Interviewer: How does an antibody grip a patch of helices and loops where lysines and an arginine mix with hydrophobic side chains and exposed backbone? That is the problem at this site on bacterial methylmalonyl-CoA epimerase.

The target sequence is: MMELKKIDHIGIAVSDLDSAKRFYTSALGLKVEREETLQGMRIAFIPVGGVNLELIQSDTEEGVIAKFIAKRGEGVHHIAYEVADVSAALDELKAQGVKLVDEVPRAGAHGTEVAFVHPKSSYGVLSELVGRKQGG

The starting antibody Fv is: VH: EVQLVESGGGLVQPGGSLRLSCAASGFDLTFYEMHWVRQAPGKGLEWLGEILDELDYKDYADSVKGRFTISADTSKNTAYLQMNSLRAEDTAVYYCARDNDKTPTISLDYWGQGTLVTVSS VL: DIQMTQSPSSLSASVGDRVTITCRASQDIKDKLAWYQQKPGKAPKLLIYSASTLASGVPSRFSGSGSGTDFTLTISSLQPEDFATYYCQQGFSNTPTFGQGTKVEIK

Modelled complex:
């Protein structure tokens, strides 16, 4: 039985990361915990009550974030759920006929495992499963 | 009006390569799942794979994985099927089709007319 | 892969007859079944999706029923233009599969 622990993060597609950060820091009083560059994307991590807001800017015109913005504008790109075991969660979703982007886990940031659920089964919301390794 | 037009079929020798095109009109191919399906002469339908360009998502049937590649050129609103290392059993009419966006299940509501590929020495 | 088995492989019927074609899946596929009609030399045409939903422009004499593993396509009053081969297809898994087809011949 898949057990969703919590929303791990919300990915937010933005055109200009520096401007978007100023809204969250200056207007909302939040703090950027860290920033990373990963696979042609700049990502700012903003923790809020145990959930990260991830502001994502694409450095290319060809990636999934850039395509999302071209079609839909800036906004919420995906919602990620923490699960105990990504592989087991995927098996349960397959058994229910849920369409998957990733049928097996792949490496995510900071030692996580991740897999995306196809939005066709989730009414247009791109969903991500995140498995965190236990730190010792 | 939604239309799909396949092209690029023909006669090719075993071991050869061929690229099929699926020109879409009446919708933006970027945002729809596009599928390839083939039908050998006198036989049934076999799904080959799909692409959703919006997500950089592709998937393939085991029977063609490693030999066939699906791609899209969204500036031309066209999907492609690159077929390599062709074999006699690849002889078929090849269809492209659009996924039905009215259901969370895979079903194919628009099809092209098909293009014949014959693999023969 | 999920195996789809159609029955019968072929049938002959007269205009006006009620025709029934069955499709069995090798595992529970919920309602994730589609039916297609294919006439000689033409591409398949979607008739029914989600087991029972009639596709746009399809005559109301076509209907679908079933869930789980057993599904039925019914033509309530066969017309001359219904001569064709009919295919079921599961859309439950990421790898859709088709039944082997049922050829309907008009007497």
């Amino acid at each position: 039985m898949m057990e969703l622990k919590k929303i791990d993060h919300i990915g937010i597609a933005v055109s200009d990361l520096d401007s978007a950060k100023r809204f969250y820091t200056s207007a909302l009083g939040l703090k950027v915990e860290r920033e990373e560059t990963l696979q042609g994307m700049r990502i700012a991590f903003i923790p809020v009550g145990g959930v990260n807001l991830e502001l994502i800017q694409s450095d290319t015109e060809e990636g999934v974030i850039a395509k999302f913005i071209a079609k839909r504008g800036e906004g919420v790109h995906h919602i990620a759920y923490e699960v105990a075991d990504v592989s087991a969660a995927l098996d349960e979703l397959k058994a229910q006929g849920v369409k998957l982007v990733d049928e097996v886990p792949r490496a995510g940031a900071h030692g996580t495992e991740v897999a995306f659920v196809h939005p066709k089964s989730s009414y247009g919301v791109l969903s991500e499963l995140v498995g965190r390794k236990q730190g010792g | 009006e939604v239309q799909l037009v396949e092209s690029g079929g023909g006669l090719v020798q075993p071991g050869g390569s061929l690229r099929l095109s699926c020109a879409a009109s009446g919708f933006d191919l970027t945002f729809y799942e596009m599928h390839w399906v083939r039908q050998a002469p006198g036989k049934g339908l076999e799904w080959l794979g799909e692409i959703l360009d919006e997500l950089d998502y592709k998937d393939y049937a085991d029977s063609v994985k490693g030999r066939f590649t699906i791609s899209a050129d969204t500036s031309k609103n066209t999907a492609y099927l690159q077929m390599n290392s062709l074999r006699a059993e690849d002889t078929a009419v090849y269809y492209c089709a659009r996924d039905n966006d009215k259901t969370p299940t895979i079903s194919l509501d628009y099809w092209g007319q098909g293009t014949l590929v014959t693999v023969s020495s | 892969d999920i195996q789809m088995t159609q029955s019968p492989s072929s049938l002959s019927a007269s205009v006006g007859d009620r025709v029934t074609i069955t499709c069995r899946a090798s595992q529970d596929i919920k309602d994730k079944l589609a039916w297609y009609q294919q006439k000689p030399g033409k591409a398949p045409k979607l008739l029914i999706y989600s087991a029972s939903t009639l596709a746009s422009g399809v005559p109301s004499r076509f209907s679908g029923s079933g869930s789980g593993t057993d599904f039925t396509l019914t033509i309530s009053s066969l017309q001359p233009e219904d001569f064709a081969t009919y295919y079921c297809q599961q859309g439950f898994s990421n790898t859709p599969t088709f039944g082997q087809g049922t050829k309907v011949e008009i007497k």

Designer: Every structure and binding outcome here is predicted rather than measured. Numbering runs sequentially along each chain, and each step builds on the best design so far.

Interviewer: What comes of heavy-chain Leu55 to His with Asp99 to Ile?

Designer: Predicted binding is reduced, so neither stays. His55 trades target Pro119 for Phe68, while Ile99 still touches target Lys120 but cannot form the aspartate's salt bridge. Either change could be responsible.

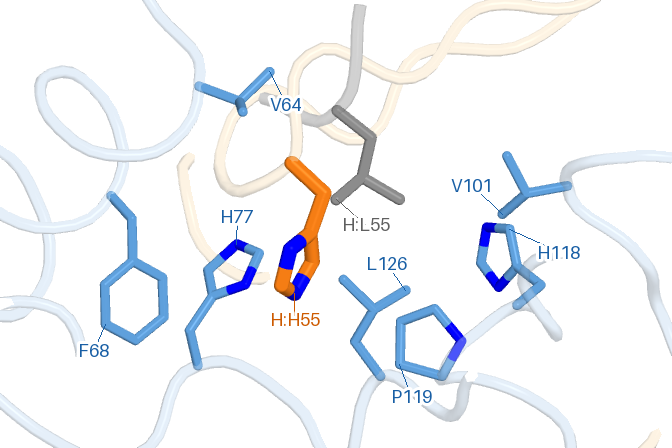
Heavy-chain Leu55 to His, old side chain gray and new orange, with target Phe68, Pro119 and Leu126 in blue. Throughout, dashed lines are the polar contacts of just the one model drawn; the text goes by what most predictions agree on, which may be fewer bonds.

Interviewer: And heavy-chain Asp99 to Ile with light-chain Lys30 to Val?

Designer: Computed binding goes down, and the starting design stands. Light-chain Lys30 only grazes target Gln96, so the likelier cost is again the lost salt bridge to target Lys120.

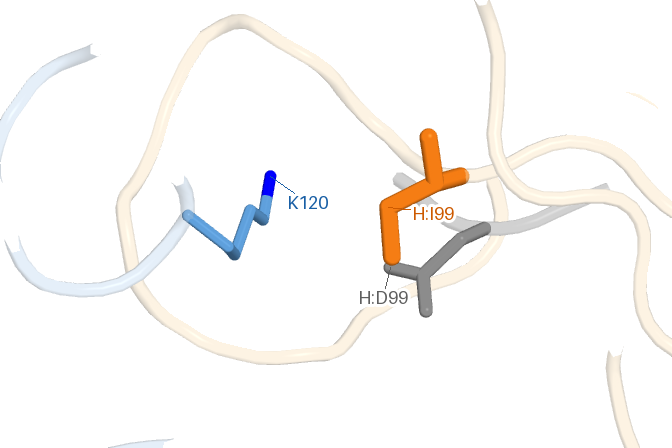
Heavy-chain Asp99 to Ile, with target Lys120.

Interviewer: What about heavy-chain Phe31 to Glu and Thr103 to Asp?

Designer: Predicted binding is essentially unchanged, and neither is kept. Glu31 gives up the ring's packing against target Lys71 without forming a salt bridge. Position 103 bonds to target Lys120 through its backbone, which aspartate does too.

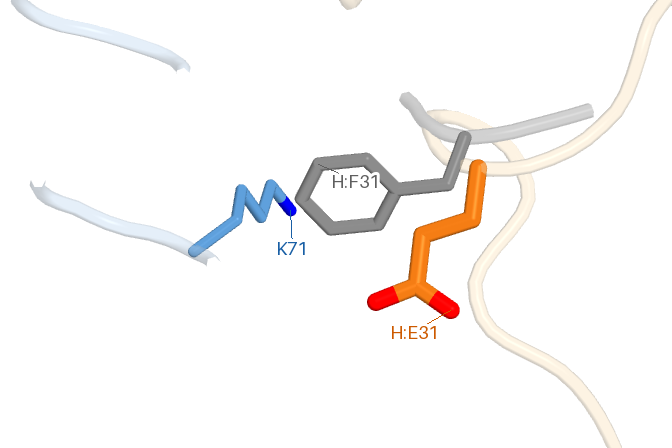
Heavy-chain Phe31 to Glu, with target Lys71.

Interviewer: How do heavy-chain Glu33 to Arg and Ile106 to Asp fare?

Designer: They underperform badly in silico and are dropped, leaving no reliable structure to inspect. Glu33 pairs with target Lys99 and hydrogen-bonds to target His118, so arginine plausibly brings repulsion. Asp106 may also contribute, replacing a hydrophobic residue at the interface's edge.

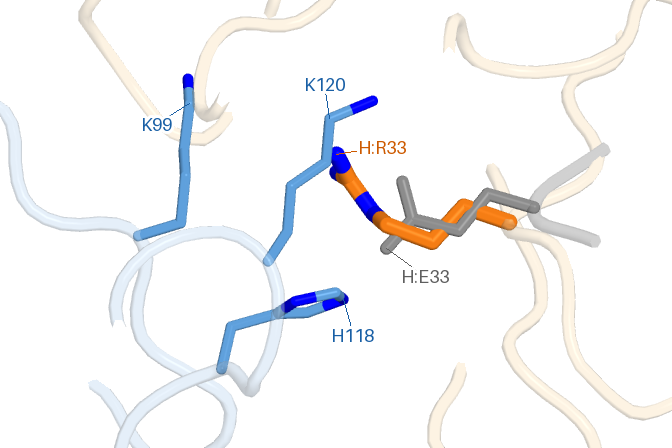
Heavy-chain Glu33 to Arg, with target Lys99, His118 and Lys120.

Interviewer: What about heavy-chain Leu55 to Ile and Ile106 to Met?

Designer: Predicted binding is improved, and both carry forward. Ile55 keeps the hydrophobic contact with target Pro119 and Leu126, while Met106 only brushes target Lys120. Heavy-chain Leu52 now meets target Pro119, and heavy-chain Tyr57 meets target Lys99. That suggests a snugger fit, though neither mutation is isolated.

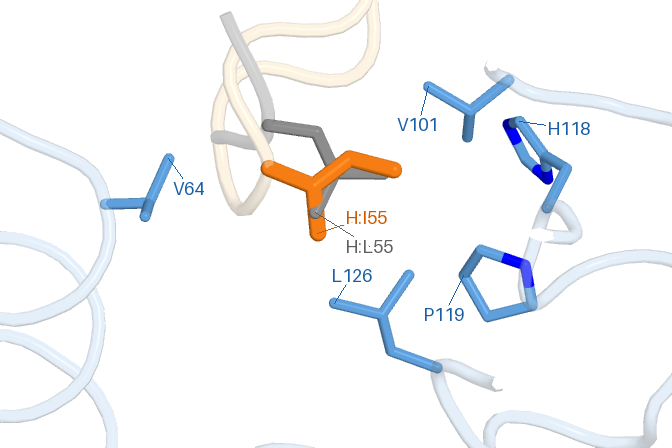
Heavy-chain Leu55 to Ile, with target Pro119 and Leu126.

Interviewer: And heavy-chain Tyr57 to Val with Asp101 to Thr?

Designer: Computed binding stays about level, so both are left behind. Valine holds target Val101 but loses the ring's reach to Lys99 and His118, while position 101 remains peripheral. Contacts shifting elsewhere may compensate.

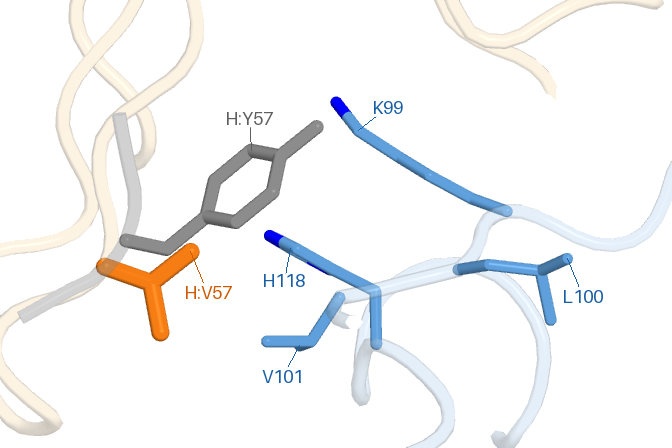
Heavy-chain Tyr57 to Val, with target Lys99, Val101 and His118.

Interviewer: What follows from heavy-chain Glu33 to Asp, Leu52 to Tyr, Asp101 to Glu and Pro104 to His?

Designer: Computed binding goes up, making this the best design so far. Tyr52 spans target His118 as well as Pro119. His104 stays against target Tyr123 and hydrogen-bonds to the target's Lys120 backbone, which proline's side chain cannot do. The shorter Asp33 keeps its bond to target His118 but loses the Lys99 salt bridge, and Glu101 hardly engages. The new contacts may outweigh that loss, but the credit belongs to the set.

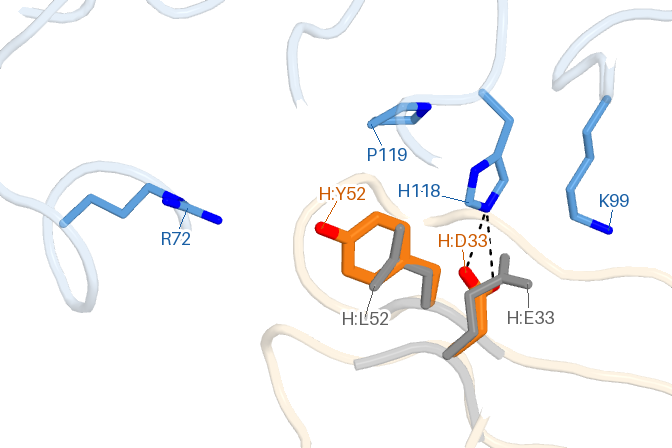
Heavy-chain Glu33 to Asp and Leu52 to Tyr, with target Lys99, His118 and Pro119.

Interviewer: How about heavy-chain Asn100 to Ser and Thr105 to His?

Designer: Predicted binding is about the same, and neither is adopted. Position 100 bonds to target Lys120 through its backbone, and position 105 only skims that lysine before and after, which may explain the tolerance.

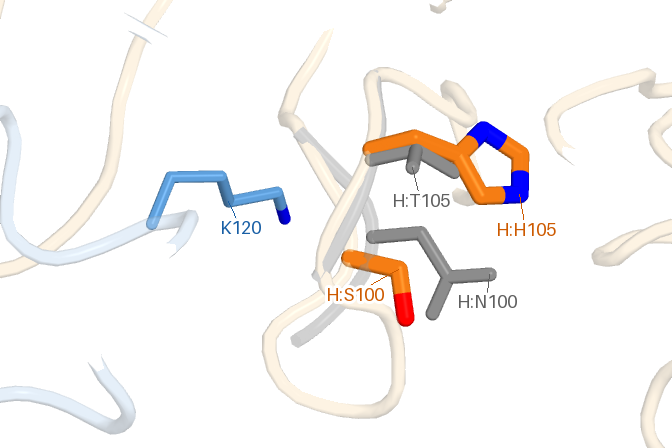
Heavy-chain Asn100 to Ser and Thr105 to His, with target Lys120.

Interviewer: What of heavy-chain Thr30 to Val and Ile55 to Met, with light-chain Lys32 to Arg and Phe92 to Val?

Designer: That set is far inferior by the score and is discarded. It alters heavy-chain residues resting against target Lys71, Pro119 and Leu126, and removes the light-chain ring lying over target Gln96 and Gly97. Without a dependable model of the complex, the cause stays open.

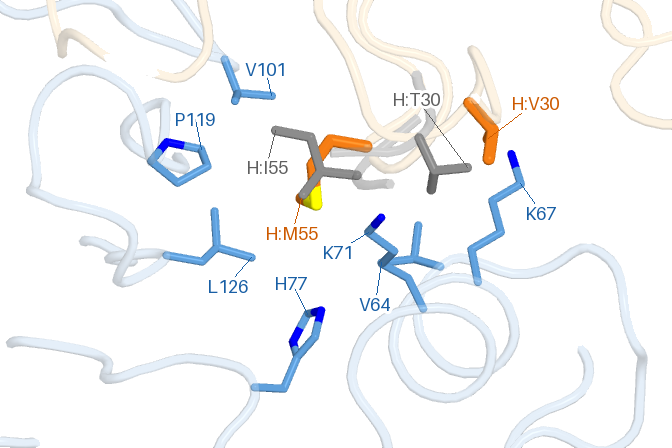
Heavy-chain Ile55 to Met and Thr30 to Val, with target Lys71, Pro119 and Leu126.

Interviewer: And heavy-chain Asp28 to Asn and Phe31 to Tyr, with light-chain Lys32 to Phe and Thr95 to Arg?

Designer: Computed binding hardly moves, so none is kept. Heavy-chain Tyr31 gains a hydrogen bond to the target's Lys67 backbone, but heavy-chain Asn28 forfeits a salt bridge to target Lys71. On the light chain, Phe32 meets target Gly97 and Arg95 scarcely reaches target Glu103. Gains and losses may cancel.

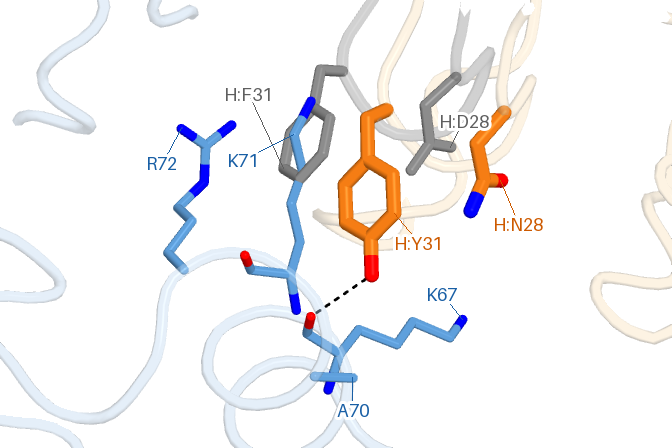
Heavy-chain Phe31 to Tyr and Asp28 to Asn, with target Lys67 and Lys71.

Interviewer: What do heavy-chain Tyr52 to Glu and Asp56 to Ile do?

Designer: They are predicted to impair binding severely and are dropped. No trustworthy structure emerges, so I can only infer why. Glu52 puts a charge where a ring covers target His118 and Pro119, and Ile56 removes a polar partner for target Lys67.

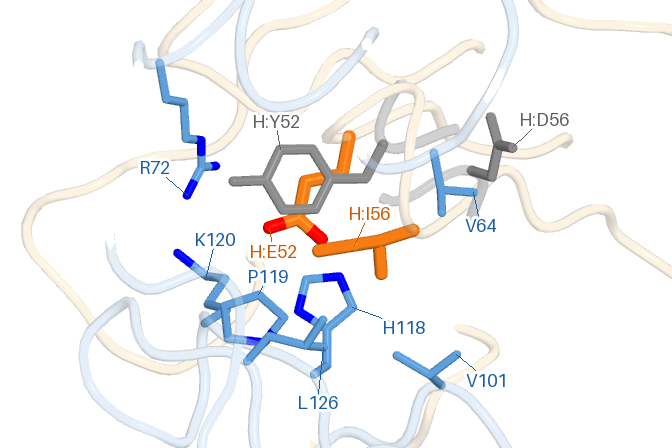
Heavy-chain Tyr52 to Glu and Asp56 to Ile, with target Val64, His118 and Pro119.

Interviewer: How about heavy-chain Phe31 to Tyr, Asp56 to Asn and Thr105 to Arg, with light-chain Ala55 to Asp?

Designer: Predicted binding is roughly unchanged, and the set is not retained. On the heavy chain, Tyr31 again bonds to the target's Lys67 backbone, while Asn56 loses the salt bridge to that lysine. Arg105 bonds to the target's Gly97 backbone but sits near positive Lys99, possibly an even trade. Light-chain position 55 stays off the interface.

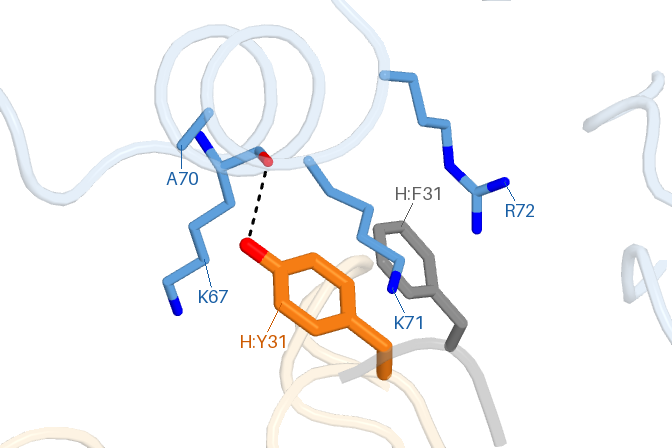
Heavy-chain Phe31 to Tyr, with target Lys67, Lys71 and Arg72.

Interviewer: And heavy-chain Asp33 to Leu, Glu54 to Trp, Asn100 to Tyr and His104 to Tyr?

Designer: Computed binding goes down sharply, so none stays. Leu33 loses the hydrogen bond to target His118, and Tyr104 loses the one to the target's Lys120 backbone. Trp54 spreads over target Phe68, Arg72 and Pro119 but gives up the Arg72 salt bridge, while Tyr100 preserves its backbone bond. Added bulk seems a poor substitute for these polar pairings.

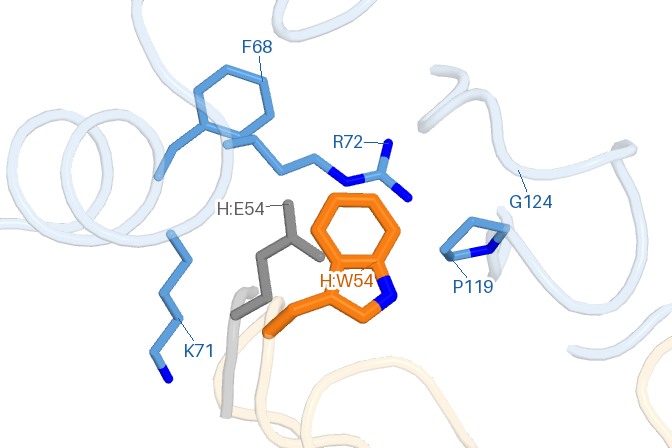
Heavy-chain Glu54 to Trp, with target Phe68, Arg72 and Pro119.

Interviewer: What about heavy-chain Asp56 to Ser with light-chain Phe92 to Met?

Designer: The pair underperforms in silico and is set aside. Ser56 swaps the salt bridge with target Lys67 for a hydrogen bond and leaves target Val64. Met92 still covers target Gln96 and Gly97. Since the earlier Asn56 variant tolerates losing that bridge, the missing Val64 contact or flat ring may matter more.

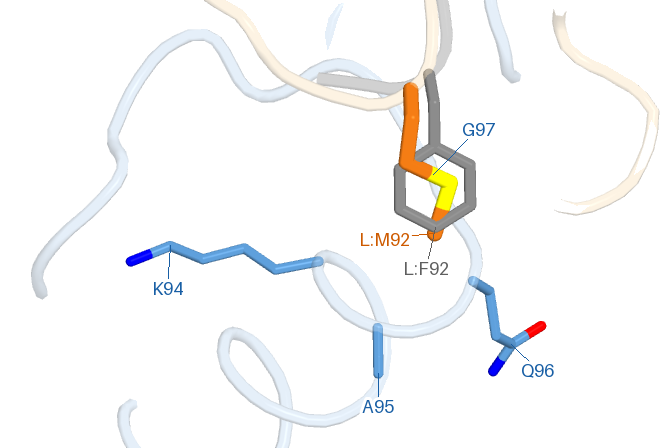
Light-chain Phe92 to Met, with target Ala95, Gln96 and Gly97.

Interviewer: How does heavy-chain Asp99 to Tyr fare with light-chain Lys32 to Asn?

Designer: Predicted binding is greatly reduced, and both are rejected. Tyr99 lies against target Lys120 without balancing its charge, and heavy-chain Asn100 loses its backbone bond to that lysine. Light-chain Lys32 has little contact to lose, so suspicion again falls on removing the aspartate.

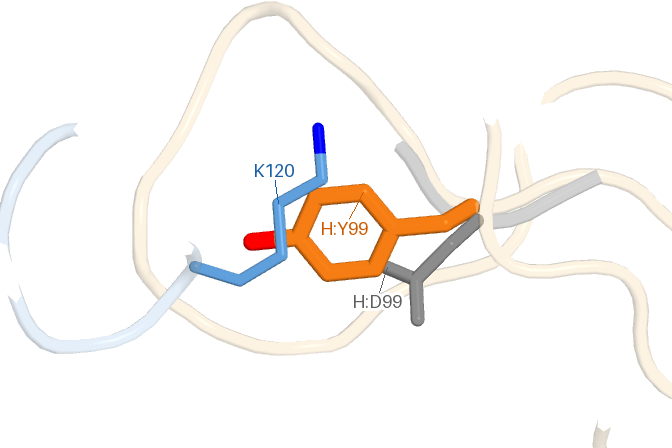
Heavy-chain Asp99 to Tyr, with target Lys120.

Interviewer: And heavy-chain Phe31 to Tyr with light-chain Ser93 to Gly?

Designer: This pair outperforms the best design so far in silico, and both carry forward. Tyr31 keeps its ring on target Lys71 and adds the hydrogen bond to the Lys67 backbone. Where serine makes no lasting contact, Gly93 bonds backbone to backbone with target Gly97, perhaps because glycine allows more backbone shapes. Tyr31 also appears in two neutral steps, which points toward Gly93 without proving it.

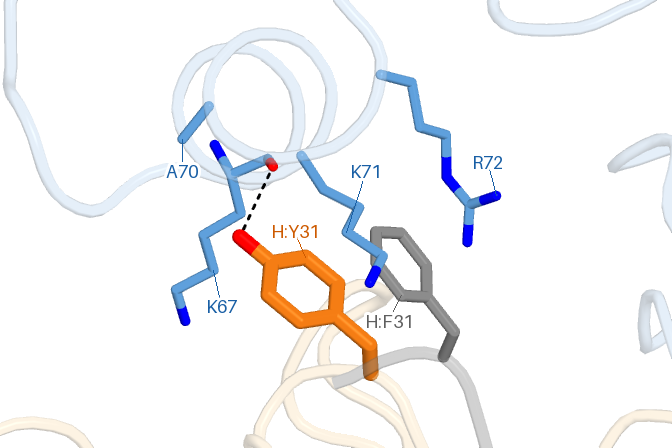
Heavy-chain Phe31 to Tyr, with target Lys67, Ala70 and Lys71.

Interviewer: What comes of heavy-chain Tyr52 to Asn and Thr103 to Ser?

Designer: Computed binding holds about steady, and neither is taken up. Asn52 retains only a faint contact with target His118, and Ser103 keeps just its backbone bond to target Lys120. The contacts do not explain why these losses cost so little.

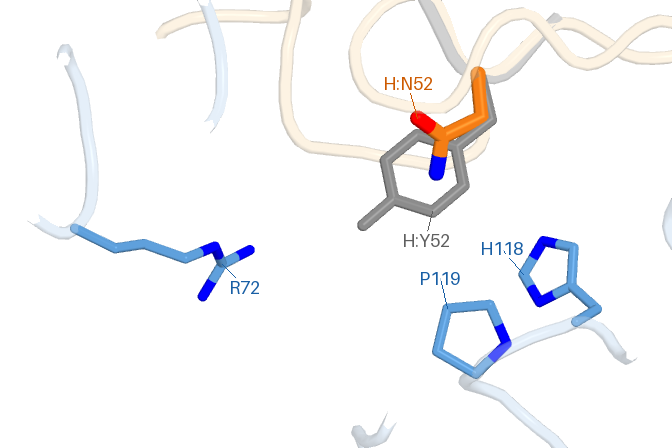
Heavy-chain Tyr52 to Asn, with target Arg72, His118 and Pro119.

Interviewer: Which design is best overall?

Designer: The one with heavy-chain Tyr31, Asp33, Tyr52, Ile55, Glu101, His104 and Met106, plus light-chain Gly93. Its predicted binding is greatly improved over the start, and its interface is modelled with confidence.

Its sequence is: VH: EVQLVESGGGLVQPGGSLRLSCAASGFDLTYYDMHWVRQAPGKGLEWLGEIYDEIDYKDYADSVKGRFTISADTSKNTAYLQMNSLRAEDTAVYYCARDNEKTHTMSLDYWGQGTLVTVSS VL: DIQMTQSPSSLSASVGDRVTITCRASQDIKDKLAWYQQKPGKAPKLLIYSASTLASGVPSRFSGSGSGTDFTLTISSLQPEDFATYYCQQGFGNTPTFGQGTKVEIK

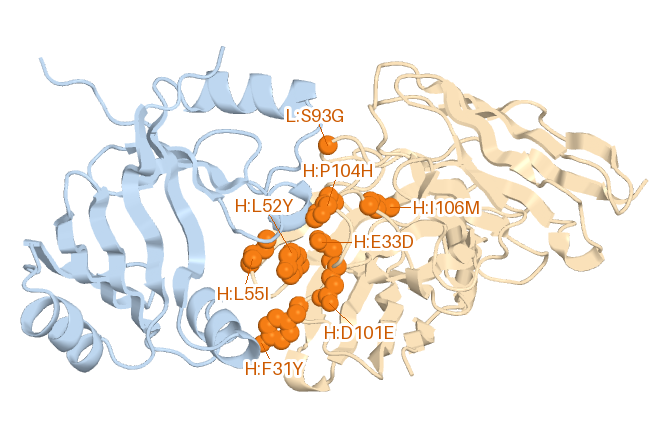
The whole final complex, target pale blue and binder pale orange, with side chains that differ from the start as orange spheres.

Interviewer: So what does this target want from a binder?

Designer: The predictions favor acids facing its positive charges. On the heavy chain, that means Asp99 against target Lys120, Glu50 against target Lys99 and Glu54 against target Arg72, with Asp53 near target Lys67. An acid at heavy-chain 33 hydrogen-bonds to target His118. Asp99 has the most consistent support, since every step replacing it lowers predicted binding, though always alongside another mutation.

Between those charges, they favor a branched hydrophobic residue at heavy-chain 55 against target Pro119, and a ring at light-chain 92 over target Gln96 and Gly97. Tyrosine at heavy-chain 31 and glycine at light-chain 93 suit the target's exposed backbone, and histidine fits at heavy-chain 104 beside target Tyr123. Heavy-chain 100 and 103 bond through their own backbones and appear to accept other small polar side chains.

The predictions argue against a positive charge at heavy-chain 33, against an acid at heavy-chain 52 even though neutral asparagine is tolerated, and against trading paired acids for hydrophobic bulk.